# Fitting a nanobody to a cupin domain

How does a binder grip a surface where acidic side chains sit among aromatic and aliphatic ones? Covering the greasy groups is favorable, but a carboxylate that loses its water needs a new partner. That is the problem posed by this site on a cupin domain-containing protein from Alphaproteobacteria.

Target: MAELLVGPTPQCRNHGDYKSSDGELMVGTWDSTPYYRRAMAYRHYELMYLLDGGVTFIDAAGTEGTFVKEDIFLVEQGASCSWDSQVHVKKVYCIYRPA

Starting nanobody (VHH): DVQLQASGGGSVQAGGSLRLSCVASQNIDYFPRLGWYRQVPGSQRERVALIHEGKTYYAGSVEGRFTISRDNAKNSIYLQMNNLKPEDSAVYYCRAARGIDYWGQGTQVTVSS

In silico complex, binder last:
Amino acid sequence: MAELLVGPTPQCRNHGDYKSSDGELMVGTWDSTPYYRRAMAYRHYELMYLLDGGVTFIDAAGTEGTFVKEDIFLVEQGASCSWDSQVHVKKVYCIYRPA
Amino acid sequence: DVQLQASGGGSVQAGGSLRLSCVASQNIDYFPRLGWYRQVPGSQRERVALIHEGKTYYAGSVEGRFTISRDNAKNSIYLQMNNLKPEDSAVYYCRAARGIDYWGQGTQVTVSS
Repeated sequence: MAELLVGPTPQCRNHGDYKSSDGELMVGTWDSTPYYRRAMAYRHYELMYLLDGGVTFIDAAGTEGTFVKEDIFLVEQGASCSWDSQVHVKKVYCIYRPA
Repeated sequence: DVQLQASGGGSVQAGGSLRLSCVASQNIDYFPRLGWYRQVPGSQRERVALIHEGKTYYAGSVEGRFTISRDNAKNSIYLQMNNLKPEDSAVYYCRAARGIDYWGQGTQVTVSS
């Protein structure tokens, strides 16, 4: 995690709203100051709904996806993406992490 | 605040070559995304080439003919364009991005048959 950050360490806050009894499904909110994180493979599925700010993802094929307030998008398990946020970002997330 | 100055455009016959240059006012190592885009009047600007995390990516229409490169010591980004075709005619813009986009002012490339 820290080795993938470029520049100052961001300040993040997480608030978990729901977690299934088997721990495989989690819903919550998260926010962070701006940061750039180098590409990493996601170990879970994550549906993101942006409440504020914006973020650009770049995948292994070089495809750029820029998402802003009120956008909803899914990062699939195994996707390799970088994270580049320009302002404070706040999101609702739904994570499915198979055992 | 970052300034990008694009140059190297011009007129060439089909099959010719041009090398575009883009000089940044600040260290380009700061930017995880460096690229070249092009725009024909009446159309949206489209990505031609990208450098991201040491990898290069190209639009299918230019792959094998165009090469993006960088020189950190000169704060510069280049686009070598070989085997030019009339459909490559456009205004070419360099881009440096981290969080926000910074764009060059554009340089015209005109390829005549």

Every structure and binding outcome here is a computer prediction, not a measurement. Each variant is compared with the parent sequence, the best design so far. Mutations are always in the binder, and numbering runs sequentially along each chain.

## P32L+H52Y

Pro32 in CDR1 rests against target Tyr36. His52 in CDR2 hydrogen-bonds to target Tyr36 and Ser82 and touches Ile58. So if I introduce P32L+H52Y, does binding go down?

Result: Yes, predicted binding drops sharply, and no reliable pose emerges. Two larger side chains may crowd the space around Tyr36.

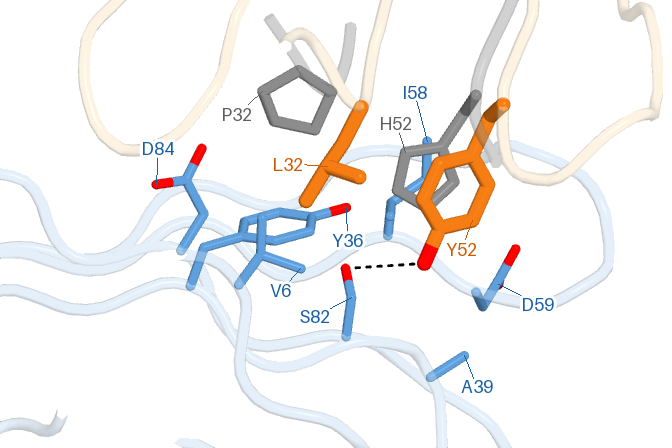
P32L+H52Y near target Tyr36, Ile58 and Ser82, with old side chains gray, new ones orange and target residues blue. In every panel, a dashed line is a polar contact in that particular model; the text follows the consensus of the predictions, so the two can differ.

## R33H+G99R

Arg33 in CDR1 forms salt bridges with target Glu64 and Asp84 and lies against Thr56 and Ile58. In CDR3, Gly99's backbone hydrogen-bonds to that same Asp84. If the binder carried R33H+G99R, would binding get stronger?

Result: No, it is predicted to weaken greatly, with no dependable binding geometry. Histidine, shorter and mostly neutral, probably cannot bridge both acids, though Arg99 may also hurt.

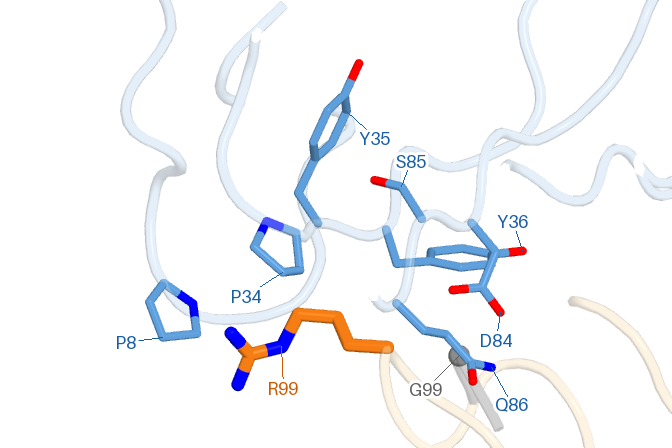
G99R near target Pro8, Tyr35 and Asp84.

## P32M+R98N

Pro32 contacts target Tyr36, while Arg98 in CDR3 hydrogen-bonds to the backbone of target Val6. Is P32M+R98N a poorer binder than the parent sequence?

Result: Yes, a far poorer predicted binder, whose placement is uncertain. Methionine may loosen CDR1, or asparagine may fall short of Val6.

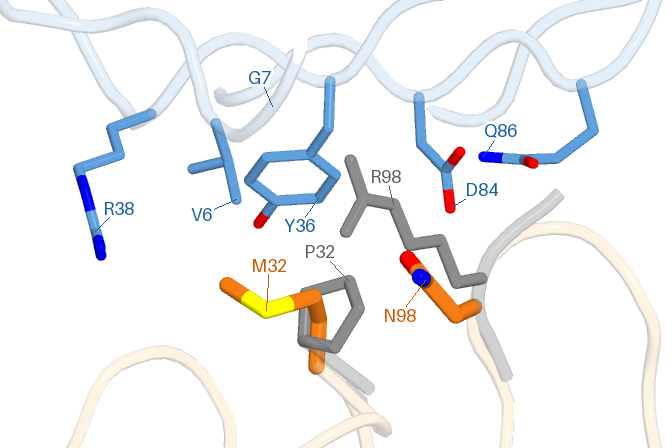
P32M+R98N near target Val6 and Tyr36.

## R33K+E53K

Arg33 pairs with both target acids. Glu53 in CDR2 lies against target Tyr36 and Arg38, hydrogen-bonding to Tyr36 and the Ala39 backbone. Is binding impaired by R33K+E53K?

Result: Yes, predicted binding is severely impaired, leaving no convincing complex. Lysine lacks arginine's forked hydrogen-bonding head, and a positive charge at 53 may repel target Arg38.

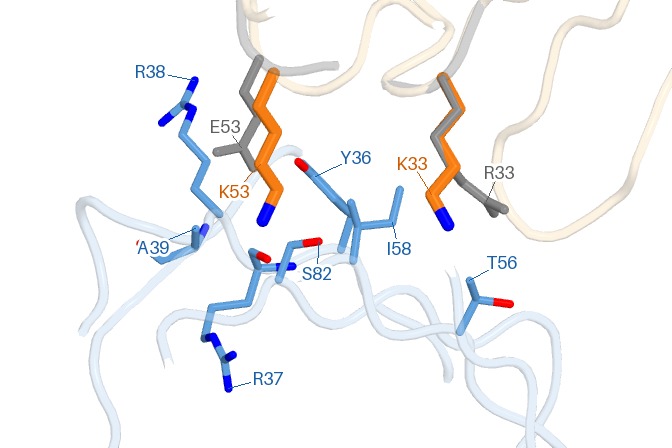
R33K+E53K overlaid on the parent's pose, near target Tyr36, Arg38 and Ile58.

## R98T+G99L

Arg98 and Gly99 tie CDR3 to target Val6 and Asp84. Which label fits R98T+G99L: beneficial, detrimental or neutral?

Result: Strongly detrimental in the prediction, with no trustworthy pose. Glycine permits backbone shapes that leucine disfavors, so the loop may be distorted, and threonine has less reach than arginine.

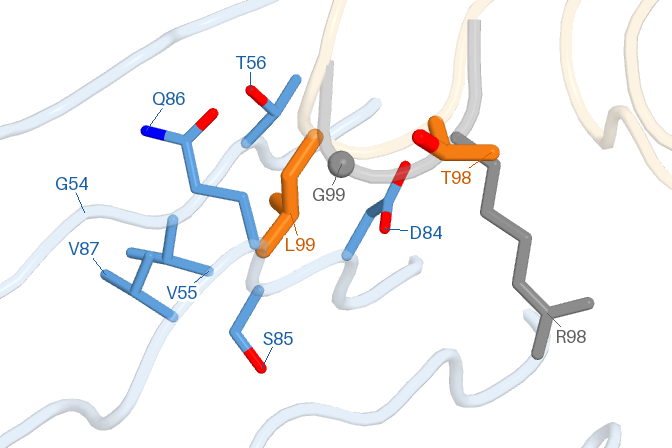
R98T+G99L overlaid on the parent's pose, near target Asp84 and Gln86.

## P32N+Y57F

Pro32 meets target Tyr36, and Tyr57 in CDR2 covers the target turn at Ala61 and Gly62. If I introduce P32N+Y57F, does binding go down?

Result: No, predicted binding goes up, and this becomes the parent sequence. Asn32 keeps the Tyr36 contact and hydrogen-bonds to target Asp84, while Phe57 extends its packing to target Ala60. Binder His52 loses its hydrogen bond to Tyr36. The gain could come from the new polar contact, a greasier ring against the alanines, or both.

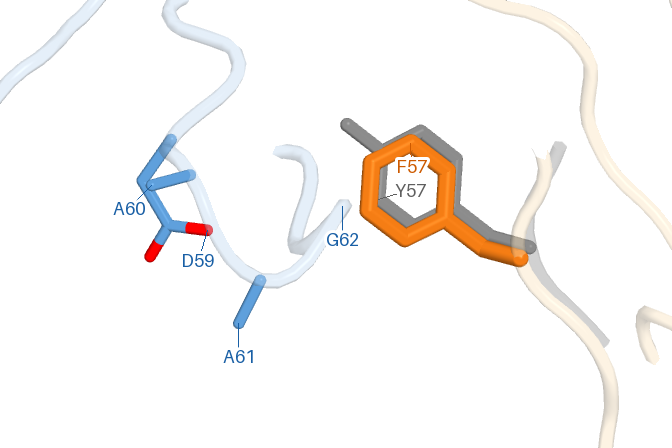
Y57F beside target Ala60, Ala61 and Gly62.

## A97V+G99F

Ala97 in CDR3 has no stable target contact, while Gly99 lies near target Asp84. Would binding get stronger with A97V+G99F?

Result: No, it is predicted to weaken greatly. Val97 grazes target Asp84 and Gln86, and Phe99 reaches target Pro8. Some hydrogen bonds form elsewhere, but binder Asn32 and Arg98 lose theirs to Asp84 and Val6. The bulky ring may displace CDR3.

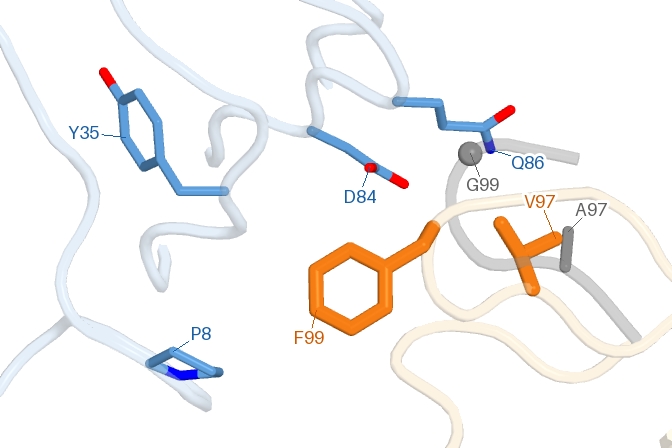
A97V+G99F near target Pro8, Asp84 and Gln86.

## A97V+I100S

Ala97 still lacks a partner, and Ile100 in CDR3 only brushes target Gln86. Is A97V+I100S a poorer binder than the parent sequence?

Result: No, it is a better predicted binder, and both mutations are kept. Val97 and Ser100 make only faint contacts, but binder Asp101 gains a hydrogen bond to target Gln86 and His52 regains its bond to target Tyr36. Asn32's bond to target Asp84 is lost. The benefit may be indirect, through loop positioning. Val97's presence here also points to Phe99 as the previous variant's problem.

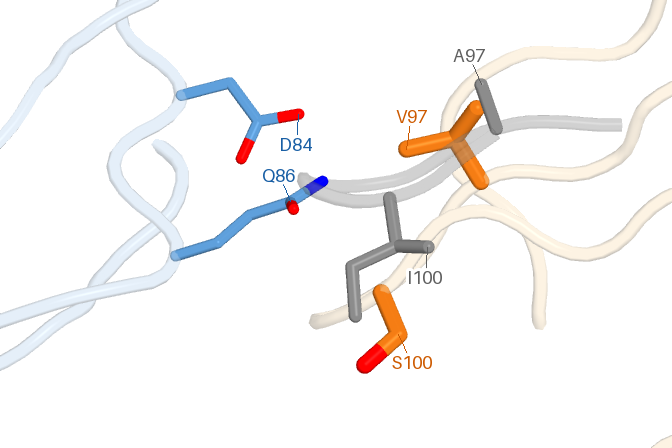
A97V+I100S beside target Asp84 and Gln86.

## F57Y+D101G

Phe57 covers target Ala61 and Gly62, and Asp101 hydrogen-bonds to target Gln86. Is binding impaired by F57Y+D101G?

Result: Yes, modelled binding is badly impaired, and the pose becomes unreliable. The starting design accommodates Tyr57, so losing the Asp101 side chain seems the likelier cause.

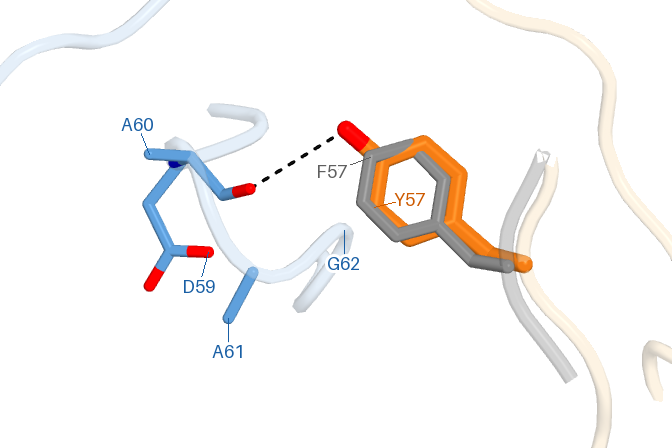
F57Y beside target Ala61 and Gly62.

## R98H+S100D

Arg98 now only skims target Val6 and Gly7, as Ser100 does target Gln86. Is R98H+S100D beneficial, detrimental or neutral?

Result: Detrimental to predicted binding. His98 finds no lasting contact, Asp100 stays marginal, and binder His52 trades its hydrogen bond to target Tyr36 for packing. These small shifts do not identify a clear cause.

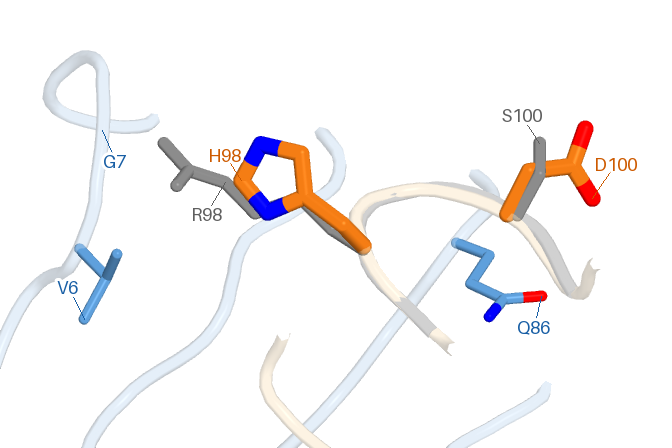
R98H+S100D near target Val6, Gly7 and Gln86.

## L50K+S100T

Leu50 in CDR2 lightly touches target Gly62 and Glu64, and Ser100 grazes target Gln86. If I introduce L50K+S100T, does binding go down?

Result: Yes, predicted binding drops steeply, with no credible pose. Lysine near Glu64 looks attractive, but binder arginines already serve that acid, so another positive charge may be unwelcome. Thr100 could also contribute.

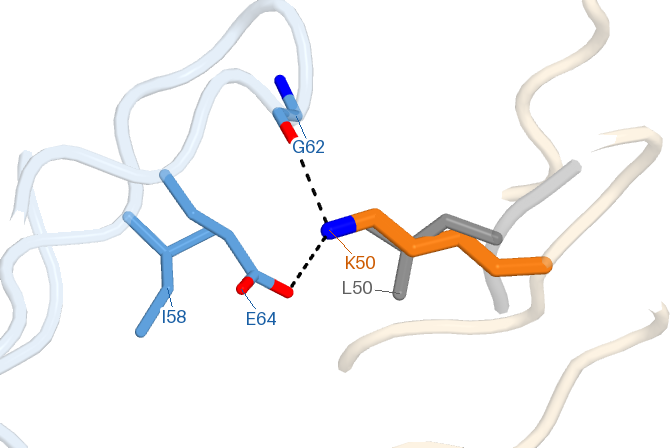
L50K near target Ile58, Gly62 and Glu64.

## R95I+R98G

Arg95 in CDR3 forms a salt bridge with target Glu64, while Arg98 brushes target Val6 and Gly7. Would R95I+R98G strengthen binding?

Result: No, it is expected to weaken drastically, and the binder cannot be placed with confidence. Isoleucine cannot form the salt bridge, and glycine may make the loop too flexible.

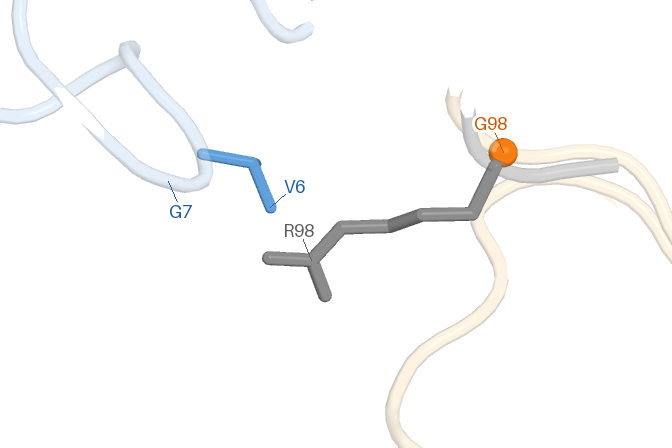
R98G overlaid on the parent's pose, near target Val6 and Gly7.

## L50Y+R98Y

Leu50 only just reaches target Gly62 and Glu64, and Arg98 is similarly loose against target Val6 and Gly7. Is L50Y+R98Y a poorer binder than the parent sequence?

Result: No, it is a better predicted binder and becomes the parent sequence. Tyr50 presses against Gly62 and Glu64 and hydrogen-bonds to the latter, while binder framework residue Arg47 loses its salt bridge to that acid. Tyr98 skims target Val6 through Pro8, and binder Tyr30 settles onto Val6. The contacts suggest that Tyr50 helps by both covering the acid and donating a hydrogen bond, though it is not tested alone.

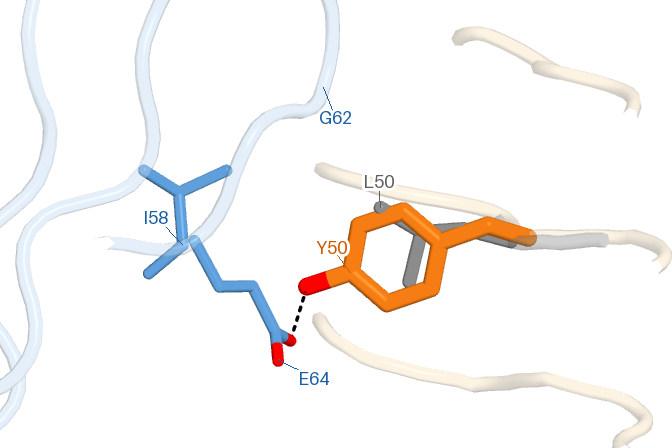
L50Y beside target Ile58, Gly62 and Glu64.

## R33I+G99F

Arg33 bridges target Glu64 and Asp84 and lies against Tyr36 and Ile58. Gly99 now just grazes target Gln86. Is binding impaired by R33I+G99F?

Result: Yes, computed binding is severely impaired, with no reliable complex. Isoleucine probably leaves the acids short of a partner, and Phe99 is already suspect.

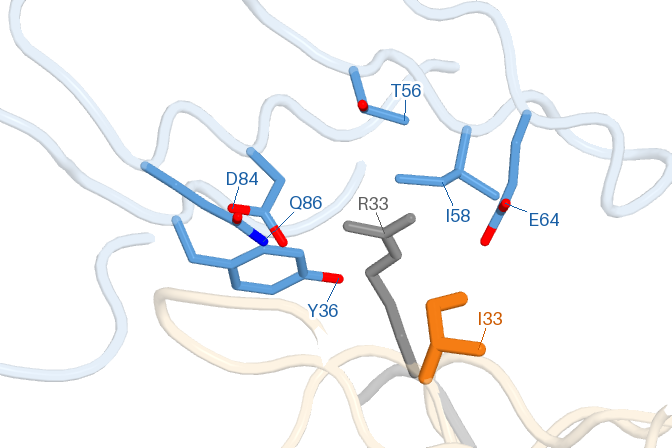
R33I overlaid on the parent's pose, near target Glu64 and Asp84.

## Y50L+G99F

Tyr50 covers target Gly62 and hydrogen-bonds to Glu64, while Gly99 sits by target Gln86. Which label fits Y50L+G99F: beneficial, detrimental or neutral?

Result: Detrimental, the prediction says. Leu50 loses the hydrogen bond and most of the packing. Phe99 nestles against target Pro8, Pro34 and Tyr35, and binder Asn32 and Arg47 recover their bonds to the acids. These gains apparently do not offset losing the tyrosine, the glycine or both.

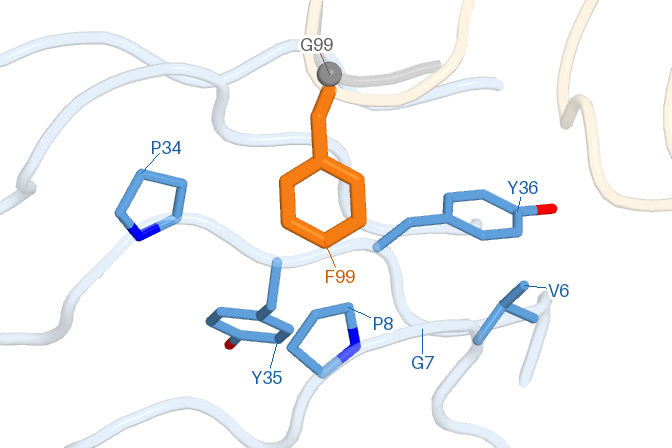
G99F beside target Pro8, Pro34 and Tyr35.

## R33I+Y50L

Arg33 and Tyr50 both engage target Glu64, and the arginine also holds target Asp84. If I introduce R33I+Y50L, does binding go down?

Result: Yes, predicted binding plunges, and no convincing pose remains. Other designs dock with Leu50, so losing Arg33 is probably the main cause.

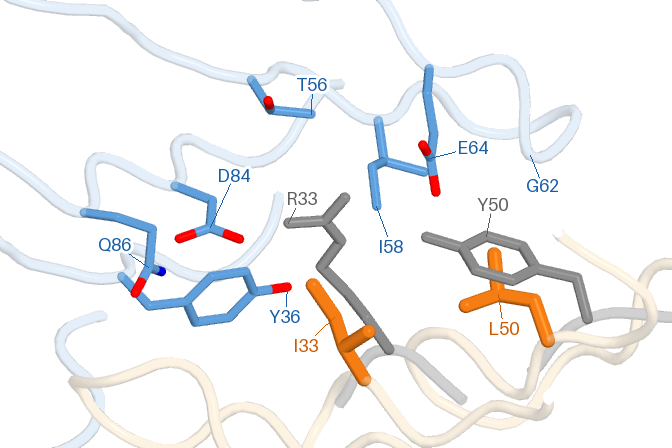
R33I+Y50L overlaid on the parent's pose, near target Ile58, Glu64 and Asp84.

## What this target wants

The best design carries P32N+L50Y+Y57F+A97V+R98Y+I100S. It is predicted to bind far better than the starting nanobody, with a confidently modelled interface.

Final sequence: DVQLQASGGGSVQAGGSLRLSCVASQNIDYFNRLGWYRQVPGSQRERVAYIHEGKTFYAGSVEGRFTISRDNAKNSIYLQMNNLKPEDSAVYYCRAVYGSDYWGQGTQVTVSS

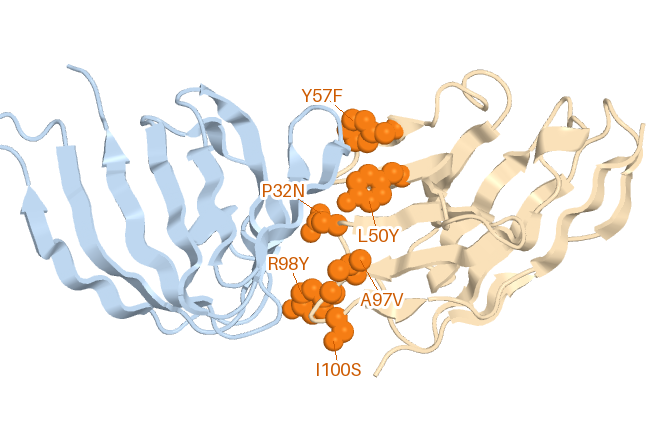
The final complex, with the target pale blue, the binder pale orange and mutated side chains as orange spheres.

The predictions favor a binder that gives the target's acids well-placed partners: Arg33 spanning Glu64 and Asp84, with Arg95 and the Tyr50 hydroxyl also serving Glu64. Around them, polar His52 and Glu53 hydrogen-bond to target Tyr36, small Asn32 rests against its ring, aromatic Phe57 covers the target's alanine turn, and Asp101 reaches target Gln86. Val97, Tyr98 and Ser100 touch only lightly and may help shape CDR3.

The predictions disfavor replacing Arg33, even with lysine, removing Arg95 or Asp101, putting lysine at 50 or 53, placing large hydrophobic residues at 32, and adding bulk at Gly99. Because every variant changes two positions, each of these preferences remains an inference.